The target is a cold shock domain-containing protein from Sphingomonas: MLFGKIQKFDEVSGKGIIKPENGNAELHFEKSAVNWGDATTPKTDRRLSYEVGKNDAGADCAVKLQPA

The starting binder is an antibody Fv, with a heavy chain (HC) and a light chain (LC): VH: QVQLKESGPGLVAPSQSLSITCTVSGFSLTQFDVNWIRQPPGKGLEWLGMIDAGGSTYYNSALKSRLSITKDNSKSQVFLKMNSLQTDDTARYYCARGFGFISPRSLIDYWGQGTLVTVSA VL: DIQMTQTTSSLSASLGDRVTISCRASHDVGKFLNWYQQKPDGTLKLLIYYAKKLDSGVPSRFSGSGSGTDYSLTISNLEQEDVATYFCQQNNNLPYTFGGGTKLEIK

A model of the two together, with the target as the first chain:
């Protein structure tokens, strides 16, 4: 199980960046991949668990982001 | 850790070309933008252009005829070329990561240390 | 081009003070307004993006406000490490443009 924190989120595109705790490269994520409550905008200070998946362009991205 | 480092010539004669290499780590050039910004000594910041994750380039129209930005994704390098230098092109040149959600919009978040380029006869 | 104006070029304050730095855009920038800190050694750091979102690792004594054409950066409880030049920057329209900077000194 991978963990990280959201660094930035762009409300217009619905895309953000997560910084992995393990020192690996930062990854994009999409708002639709975030699974927590009724929060409509991801928070930057919250620790999350995530998995590595592929976006529509075939690039690595974070998926299944949820509170840790 | 996200890092960017500029490597440039230091001193360039007028009318010559400038070439600067930005070497990046901690992120992929296929997923992030790189912007170029300069700062003349004692003055403000001027955006020069960027290359996005997909390889599209955007230039400040005031400088477009003299600029070329390219990259090599596999080497994690971005290249700035500027032709026909004059003394007022003396500046510290920065490369900076952009988080580009909707091209061409890019949020500049991490900066290199900058490299001083002096244009002098 | 969108012109970004910081009318205060230099500002002197005491430790523990609260200061506000203003920035005006010539056109509505839709909250695509960012704040950067340049330390005396020339290093640049993002502080605030999208007008008021604090970048990760930035102390909470920094805050941003505004909309449309008028924006502000506020630094509360001023510390010695806050000696720097502060730039606003819009990324709504190309070319991206910066304000002229506000140099903060501690007296």
């Amino acid at each position: 199980m991978l963990f990280g924190k959201i660094q930035k989120f762009d409300e217009v595109s619905g895309k953000g960046i997560i910084k992995p705790e393990n020192g690996n490269a930062e990854l994009h994520f999409e708002k639709s991949a975030v699974n927590w409550g009724d929060a409509t905008t991801p928070k930057t200070d919250r620790r999350l668990s995530y998995e590595v998946g592929k976006n529509d362009a075939g690039a690595d991205c974070a998926v299944k982001l949820q509170p840790a | 850790q996200v890092q960017l480092k500029e490597s440039g010539p230091g001193l360039v004669a007028p009318s010559q070309s400038l070439s600067i290499t930005c070497t990046v780590s901690g992120f992929s050039l296929t997923q992030f933008d790189v912007n170029w910004i300069r700062q003349p000594p004692g003055k403000g910041l001027e955006w020069l252009g960027m290359i996005d994750a997909g390889g599209s380039t955007y230039y400040n129209s005031a400088l477009k005829s003299r600029l070329s930005i390219t990259k090599d994704n596999s080497k994690s390098q971005v290249f700035l070329k500027m032709n026909s230098l004059q003394t007022d092109d003396t500046a510290r040149y920065y490369c900076a990561r952009g988080f580009g959600f909707i091209s061409p919009r890019s949020l500049i978040d991490y900066w290199g240390q900058g490299t001083l380029v002096t244009v002098s006869a | 081009d969108i012109q970004m104006t910081q009318t205060t070029s230099s500002l002197s304050a005491s430790l523990g003070d609260r200061v506000t730095i203003s920035c005006r855009a010539s056109h509505d920038v839709g909250k695509f307004l960012n704040w950067y800190q340049q330390k005396p050694d020339g290093t640049l750091k993002l502080l605030i993006y999208y007008a008021k979102k604090l970048d990760s690792g930035v102390p909470s004594r920094f805050s941003g406000s505004g909309s449309g054409t008028d924006y502000s950066l506020t630094i509360s409880n001023l510390e010695q490490e806050d000696v720097a030049t502060y730039f606003c920057q819009q990324n709504n329209n190309l070319p991206y443009t910066f304000g002229g900077g506000t140099k903060l000194e501690i007296k």

Numbering runs sequentially along each chain, and residues without an HC or LC label belong to the target. The site spans strand residues such as Lys8, Asp10, Ile17 and His28, along with the loops bearing Val12 and Glu26. At the start, CDR-H3 lies across the strands, CDR-H1 meets Glu26 and His28, and the LC covers the stretch from Gln7 to Val12. All structures and binding effects here are computed, and none has been tested by experiment.

## Round 1: HC position 97

Bottom line on HC Arg97→His: poorer predicted binding. The CDR-H3 arginine forms a salt bridge with Glu26, despite sitting near the like-charged Lys8. Histidine is shorter and mostly neutral, so it probably cannot keep that bridge, though the variant yields no reliable pose to check. The starting design remains the current lead.

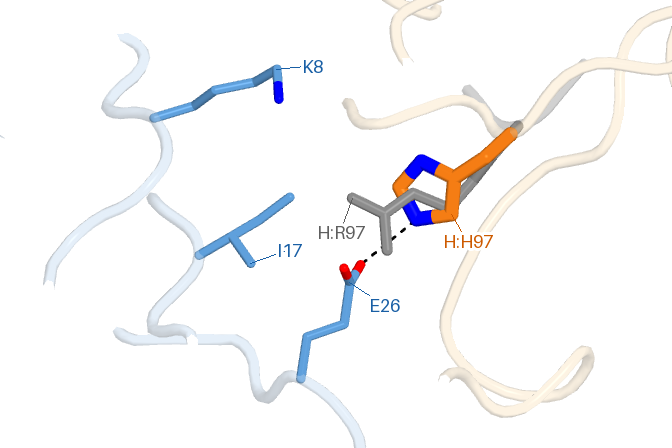
HC Arg97→His near Lys8, Ile17 and Glu26, with the old side chain gray, the new one orange and target residues blue. Dashes in these pictures mark polar contacts in a single prediction; some don't hold up in repeat predictions, and the text doesn't count them.

## Round 2: HC position 101

What HC Phe101→Tyr does to predicted binding is weaken it. The phenylalanine, in CDR-H3, rests against Asp10 and Lys15. An added hydroxyl may be hard to accommodate there, but the modeled complex is too uncertain to say. The phenylalanine stays.

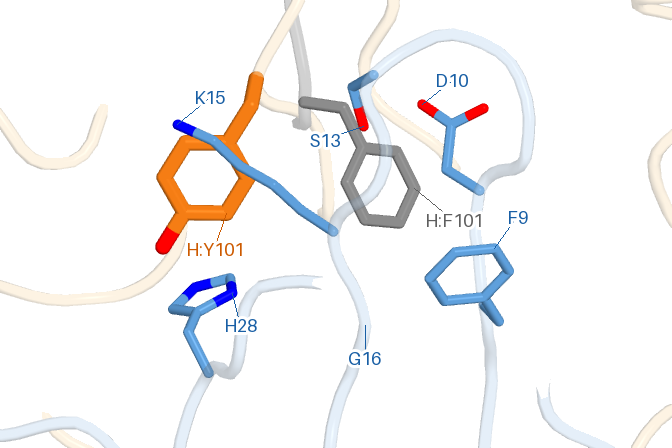
HC Phe101→Tyr with Asp10, Ser13, Lys15 and His28.

## Round 3: HC position 31

With HC Gln31→Gly in place, the binder is predicted to hold the target more tightly. This CDR-H1 glutamine hydrogen-bonds to His28 and the Asp60 backbone, whereas glycine only grazes His28. Meanwhile, HC Phe32 shifts from His28 to Glu26, and HC Tyr110 gains a hydrogen bond to Glu26. Removing a side chain may let its neighbors settle better. This variant becomes the current lead.

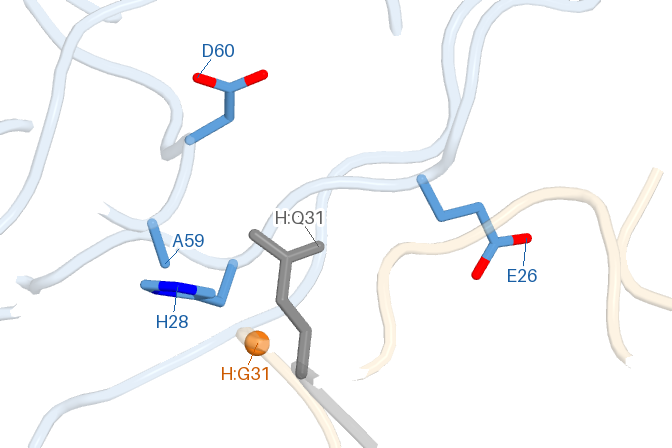
HC Gln31→Gly with Glu26, His28, Ala59 and Asp60.

## Round 4: HC position 100

Bottom line on HC Gly100→Asn: improved predicted binding. Both residues merely brush Lys15, and the new contacts arise elsewhere: HC Phe101 with Gly16, HC Ile102 with Asp10, and HC Thr30 with Ala59. Asparagine is less flexible than glycine and may steady CDR-H3. The mutation is carried forward.

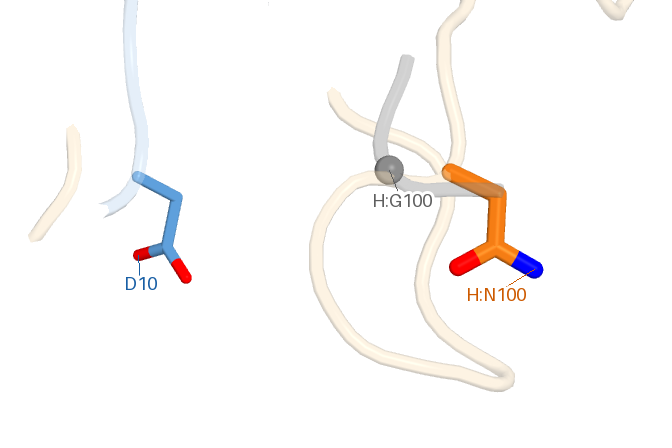
HC Gly100→Asn with Asp10.

## Round 5: HC positions 32 and 99

What HC Phe32→Tyr + HC Phe99→Val does to modeled binding is weaken it sharply. HC Phe32 contacts Ile17, Glu26 and Leu27, while HC Phe99 contacts Lys15, Ile17 and His28. Each replacement keeps only Ile17, and the backbone hydrogen bond between HC Gly26 and Glu26 disappears. New LC contacts apparently fail to compensate. This round cannot apportion the blame, and both mutations are dropped.

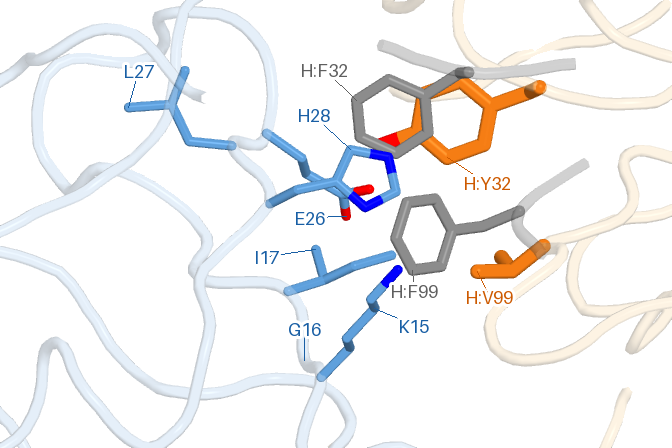
HC Phe32→Tyr + HC Phe99→Val with Lys15, Ile17, Glu26, Leu27 and His28.

## Round 6: HC position 101

Once HC Phe101→Trp is introduced, the binder is expected to bind far more loosely. In the current lead, the phenyl ring nestles among Lys8, Asp10, Lys15, Gly16 and Ile17. Tryptophan retains just Asp10 and a backbone hydrogen bond to Ser13, suggesting that the larger ring does not fit. The lead is unchanged.

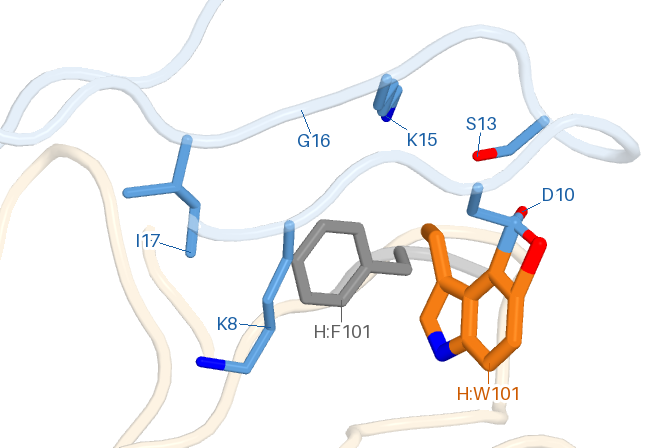
HC Phe101→Trp with Lys8, Asp10, Ser13, Lys15, Gly16 and Ile17.

## Round 7: HC positions 33 and 101

Bottom line on HC Asp33→Leu + HC Phe101→Trp: much poorer predicted binding. The CDR-H1 aspartate has no lasting contact with the target, and the variant cannot be placed reliably. Tryptophan alone already causes a large loss, so we learn only that leucine does not rescue it. Neither is kept.

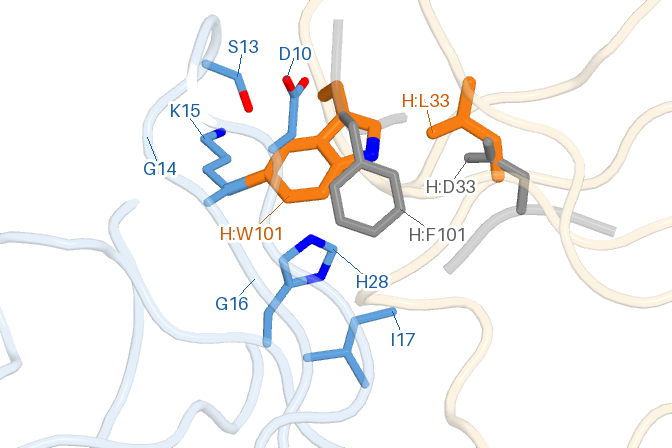
HC Asp33→Leu + HC Phe101→Trp with Asp10, Lys15, Ile17 and His28.

## Round 8: HC position 110

What HC Tyr110→Phe does to computed binding is weaken it. This CDR-H3 tyrosine hydrogen-bonds to Gln7 and Glu26, while phenylalanine simply leans on Gln7. The two differ only by a hydroxyl, so that group appears useful at this polar edge. Tyrosine is retained.

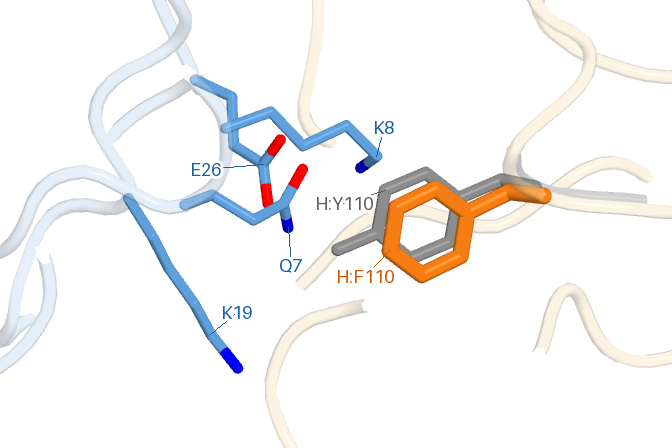
HC Tyr110→Phe with Gln7, Lys8, Lys19 and Glu26.

## Round 9: LC position 53

With LC Lys53→Leu, the binder is predicted to bind more loosely. The CDR-L2 lysine only skims Phe9 and Asp10, and leucine makes no consistent contact. HC Phe101 also loses Gly16 and Ile17. Such light direct contacts explain little, but a positive charge near Asp10 and Glu11 may help. The lysine stays.

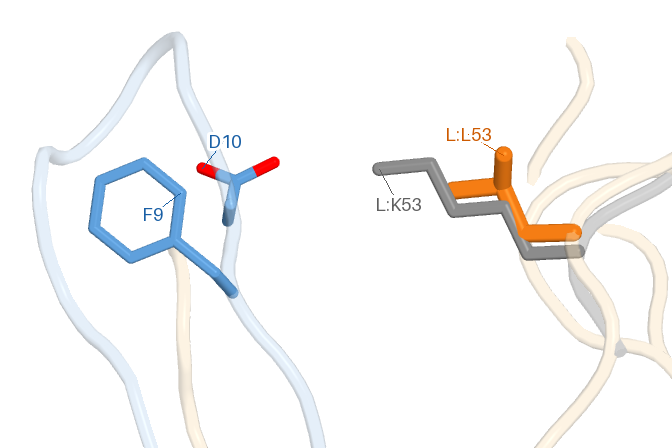
LC Lys53→Leu with Phe9 and Asp10.

## Round 10: HC position 101 and LC position 49

Bottom line on HC Phe101→Tyr + LC Tyr49→Phe: far poorer modeled binding. The LC framework position lies against Lys8 with either ring. HC Tyr101 keeps Asp10 and makes a backbone hydrogen bond to Lys15, but gives up the packing against Lys8, Lys15, Gly16 and Ile17. That echoes round 2's outcome, although the LC mutation may contribute. Both are discarded.

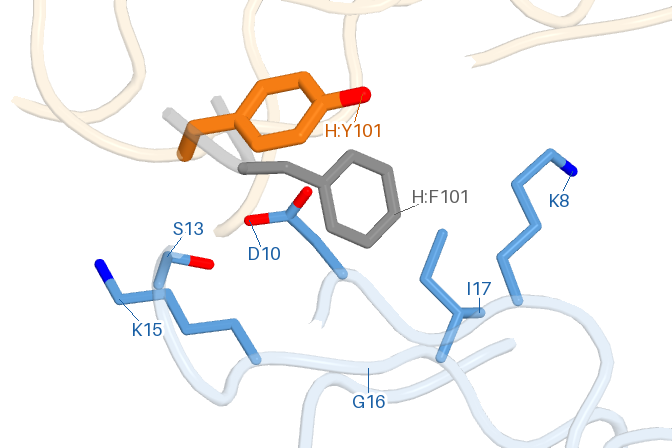
HC Phe101→Tyr with Lys8, Asp10, Lys15, Gly16 and Ile17.

## Round 11: HC position 32

What HC Phe32→Tyr does to predicted binding is weaken it greatly. The variant gives no trustworthy pose, but the ring's seat against Ile17, Glu26 and Leu27 plausibly leaves no good place for a hydroxyl. This mutation could therefore explain round 5 by itself, leaving the effect of HC Val99 unknown. The current lead stands.

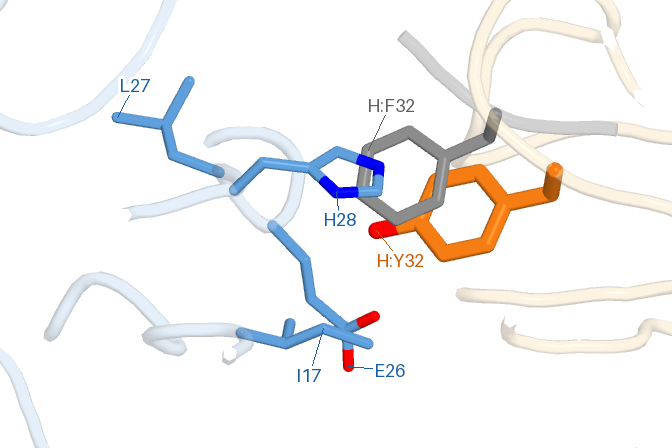
HC Phe32→Tyr with Ile17, Glu26, Leu27 and His28.

## Round 12: HC position 26 and LC position 56

Once HC Gly26→Tyr + LC Ser56→Pro is introduced, the binder is expected to bind more tightly. The CDR-H1 tyrosine preserves the backbone hydrogen bond to Glu26 and adds contact with Gly23. In CDR-L2, proline sits against Gln7, which serine hardly reaches. Both add packing at the rim, so either or both could be responsible. The pair joins the current lead.

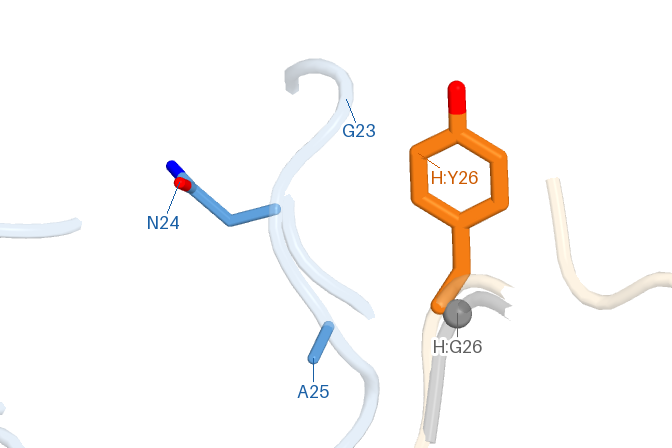
HC Gly26→Tyr with Gly23, Asn24 and Ala25.

## Round 13: HC position 101 and LC position 55

Bottom line on HC Phe101→Trp + LC Asp55→Glu: much poorer computed binding. The CDR-L2 glutamate maintains aspartate's salt bridge with Lys8, while tryptophan again loses Lys8, Lys15, Gly16 and Ile17. Given round 6, the bulky ring is the likelier cause. Neither mutation goes forward.

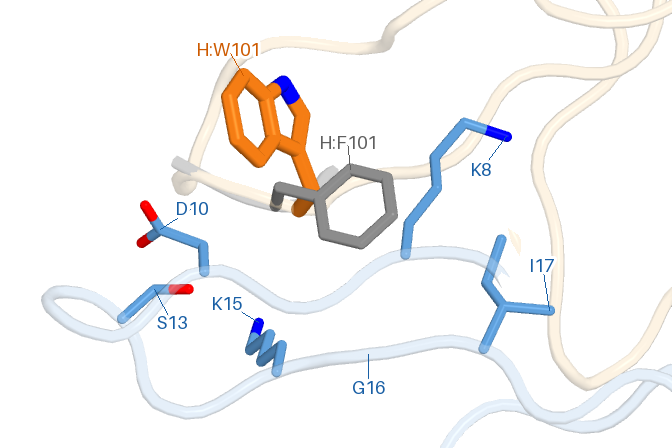
HC Phe101→Trp with Lys8, Asp10, Ser13, Lys15, Gly16 and Ile17.

## Round 14: HC position 110 and LC position 56

What HC Tyr110→Trp + LC Pro56→Ile does to predicted binding is weaken it severely. Isoleucine still meets Gln7, as proline does. Tryptophan forfeits the hydrogen bonds to Gln7 and Glu26 and scarcely contacts the target. This fits round 8's lesson about the hydroxyl, though losing proline's rigidity could also matter. The lead is unchanged.

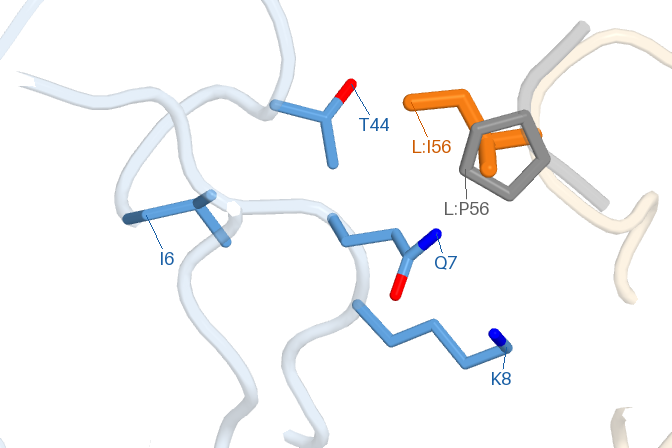
LC Pro56→Ile with Ile6, Gln7, Lys8 and Thr44.

## Round 15: HC positions 31 and 32

With HC Gly31→Ile + HC Phe32→Asp, the binder is predicted to bind far more loosely. No dependable pose emerges. Isoleucine adds bulk where glycine grazes His28 and Ala59, and aspartate puts a negative charge where the ring touches Ile17, Leu27 and the acidic Glu26. Either could be costly, and both are dropped.

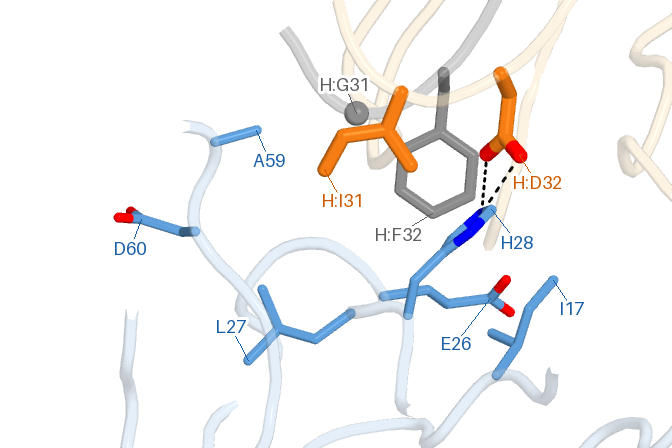
HC Gly31→Ile + HC Phe32→Asp with Ile17, Glu26, Leu27, His28 and Ala59.

## Round 16: HC positions 99 and 102

Bottom line on HC Phe99→Ile + HC Ile102→Tyr: improved predicted binding. HC Ile99 keeps Ile17 and trades His28 for Lys8, while HC Gly31, HC Phe32 and HC Phe101 take up contacts with His28. HC Ile102 touches only Asp10, whereas tyrosine also covers Val12 and Ser13 and hydrogen-bonds to Asp10 and the Ser13 backbone. A polar aromatic seems well suited to this loop, though the two mutations' contributions cannot be separated. Both are kept.

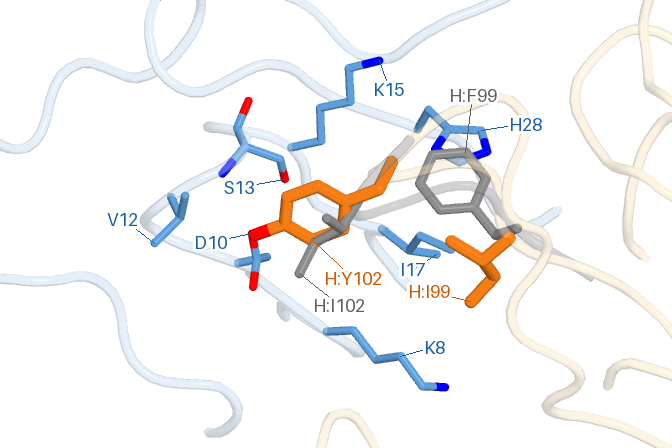
HC Phe99→Ile + HC Ile102→Tyr with Lys8, Asp10, Val12, Ser13, Ile17 and His28.

## The resulting design and its interface

The round 16 variant is the best overall, with a confidently modeled interface and much better predicted binding than the start. It carries HC Gly26→Tyr + HC Gln31→Gly + HC Phe99→Ile + HC Gly100→Asn + HC Ile102→Tyr + LC Ser56→Pro.

Its sequence is: VH: QVQLKESGPGLVAPSQSLSITCTVSYFSLTGFDVNWIRQPPGKGLEWLGMIDAGGSTYYNSALKSRLSITKDNSKSQVFLKMNSLQTDDTARYYCARGINFYSPRSLIDYWGQGTLVTVSA VL: DIQMTQTTSSLSASLGDRVTISCRASHDVGKFLNWYQQKPDGTLKLLIYYAKKLDPGVPSRFSGSGSGTDYSLTISNLEQEDVATYFCQQNNNLPYTFGGGTKLEIK

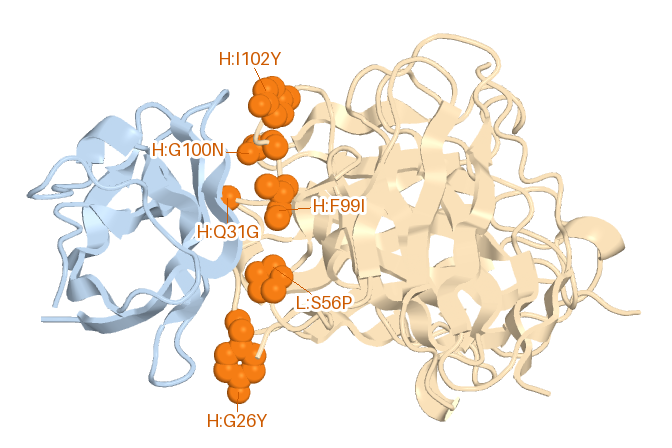
The final complex, with the target pale blue, the binder pale orange and the mutated side chains as orange spheres.

The predictions favor a nonpolar center around Ile17 and His28, with phenylalanine at HC 32 and HC 101 and isoleucine at HC 99 alongside tyrosine at HC 102. Around it, they favor complementary charges: HC Arg97 for Glu26, HC Asp109 and LC Asp55 for Lys8, and LC Lys31 and LC Lys53 for Asp10. Tyrosine suits HC 102 and HC 110, where polar partners are within reach. Glycine at HC 31 and asparagine at HC 100 seem to help through their neighbors, while HC Tyr26 with LC Pro56 extends the rim.

The models argue against tyrosine at HC 32 or HC 101, tryptophan at HC 101, removing the hydroxyl at HC 110, and giving up the positive charge at HC 97 or LC 53.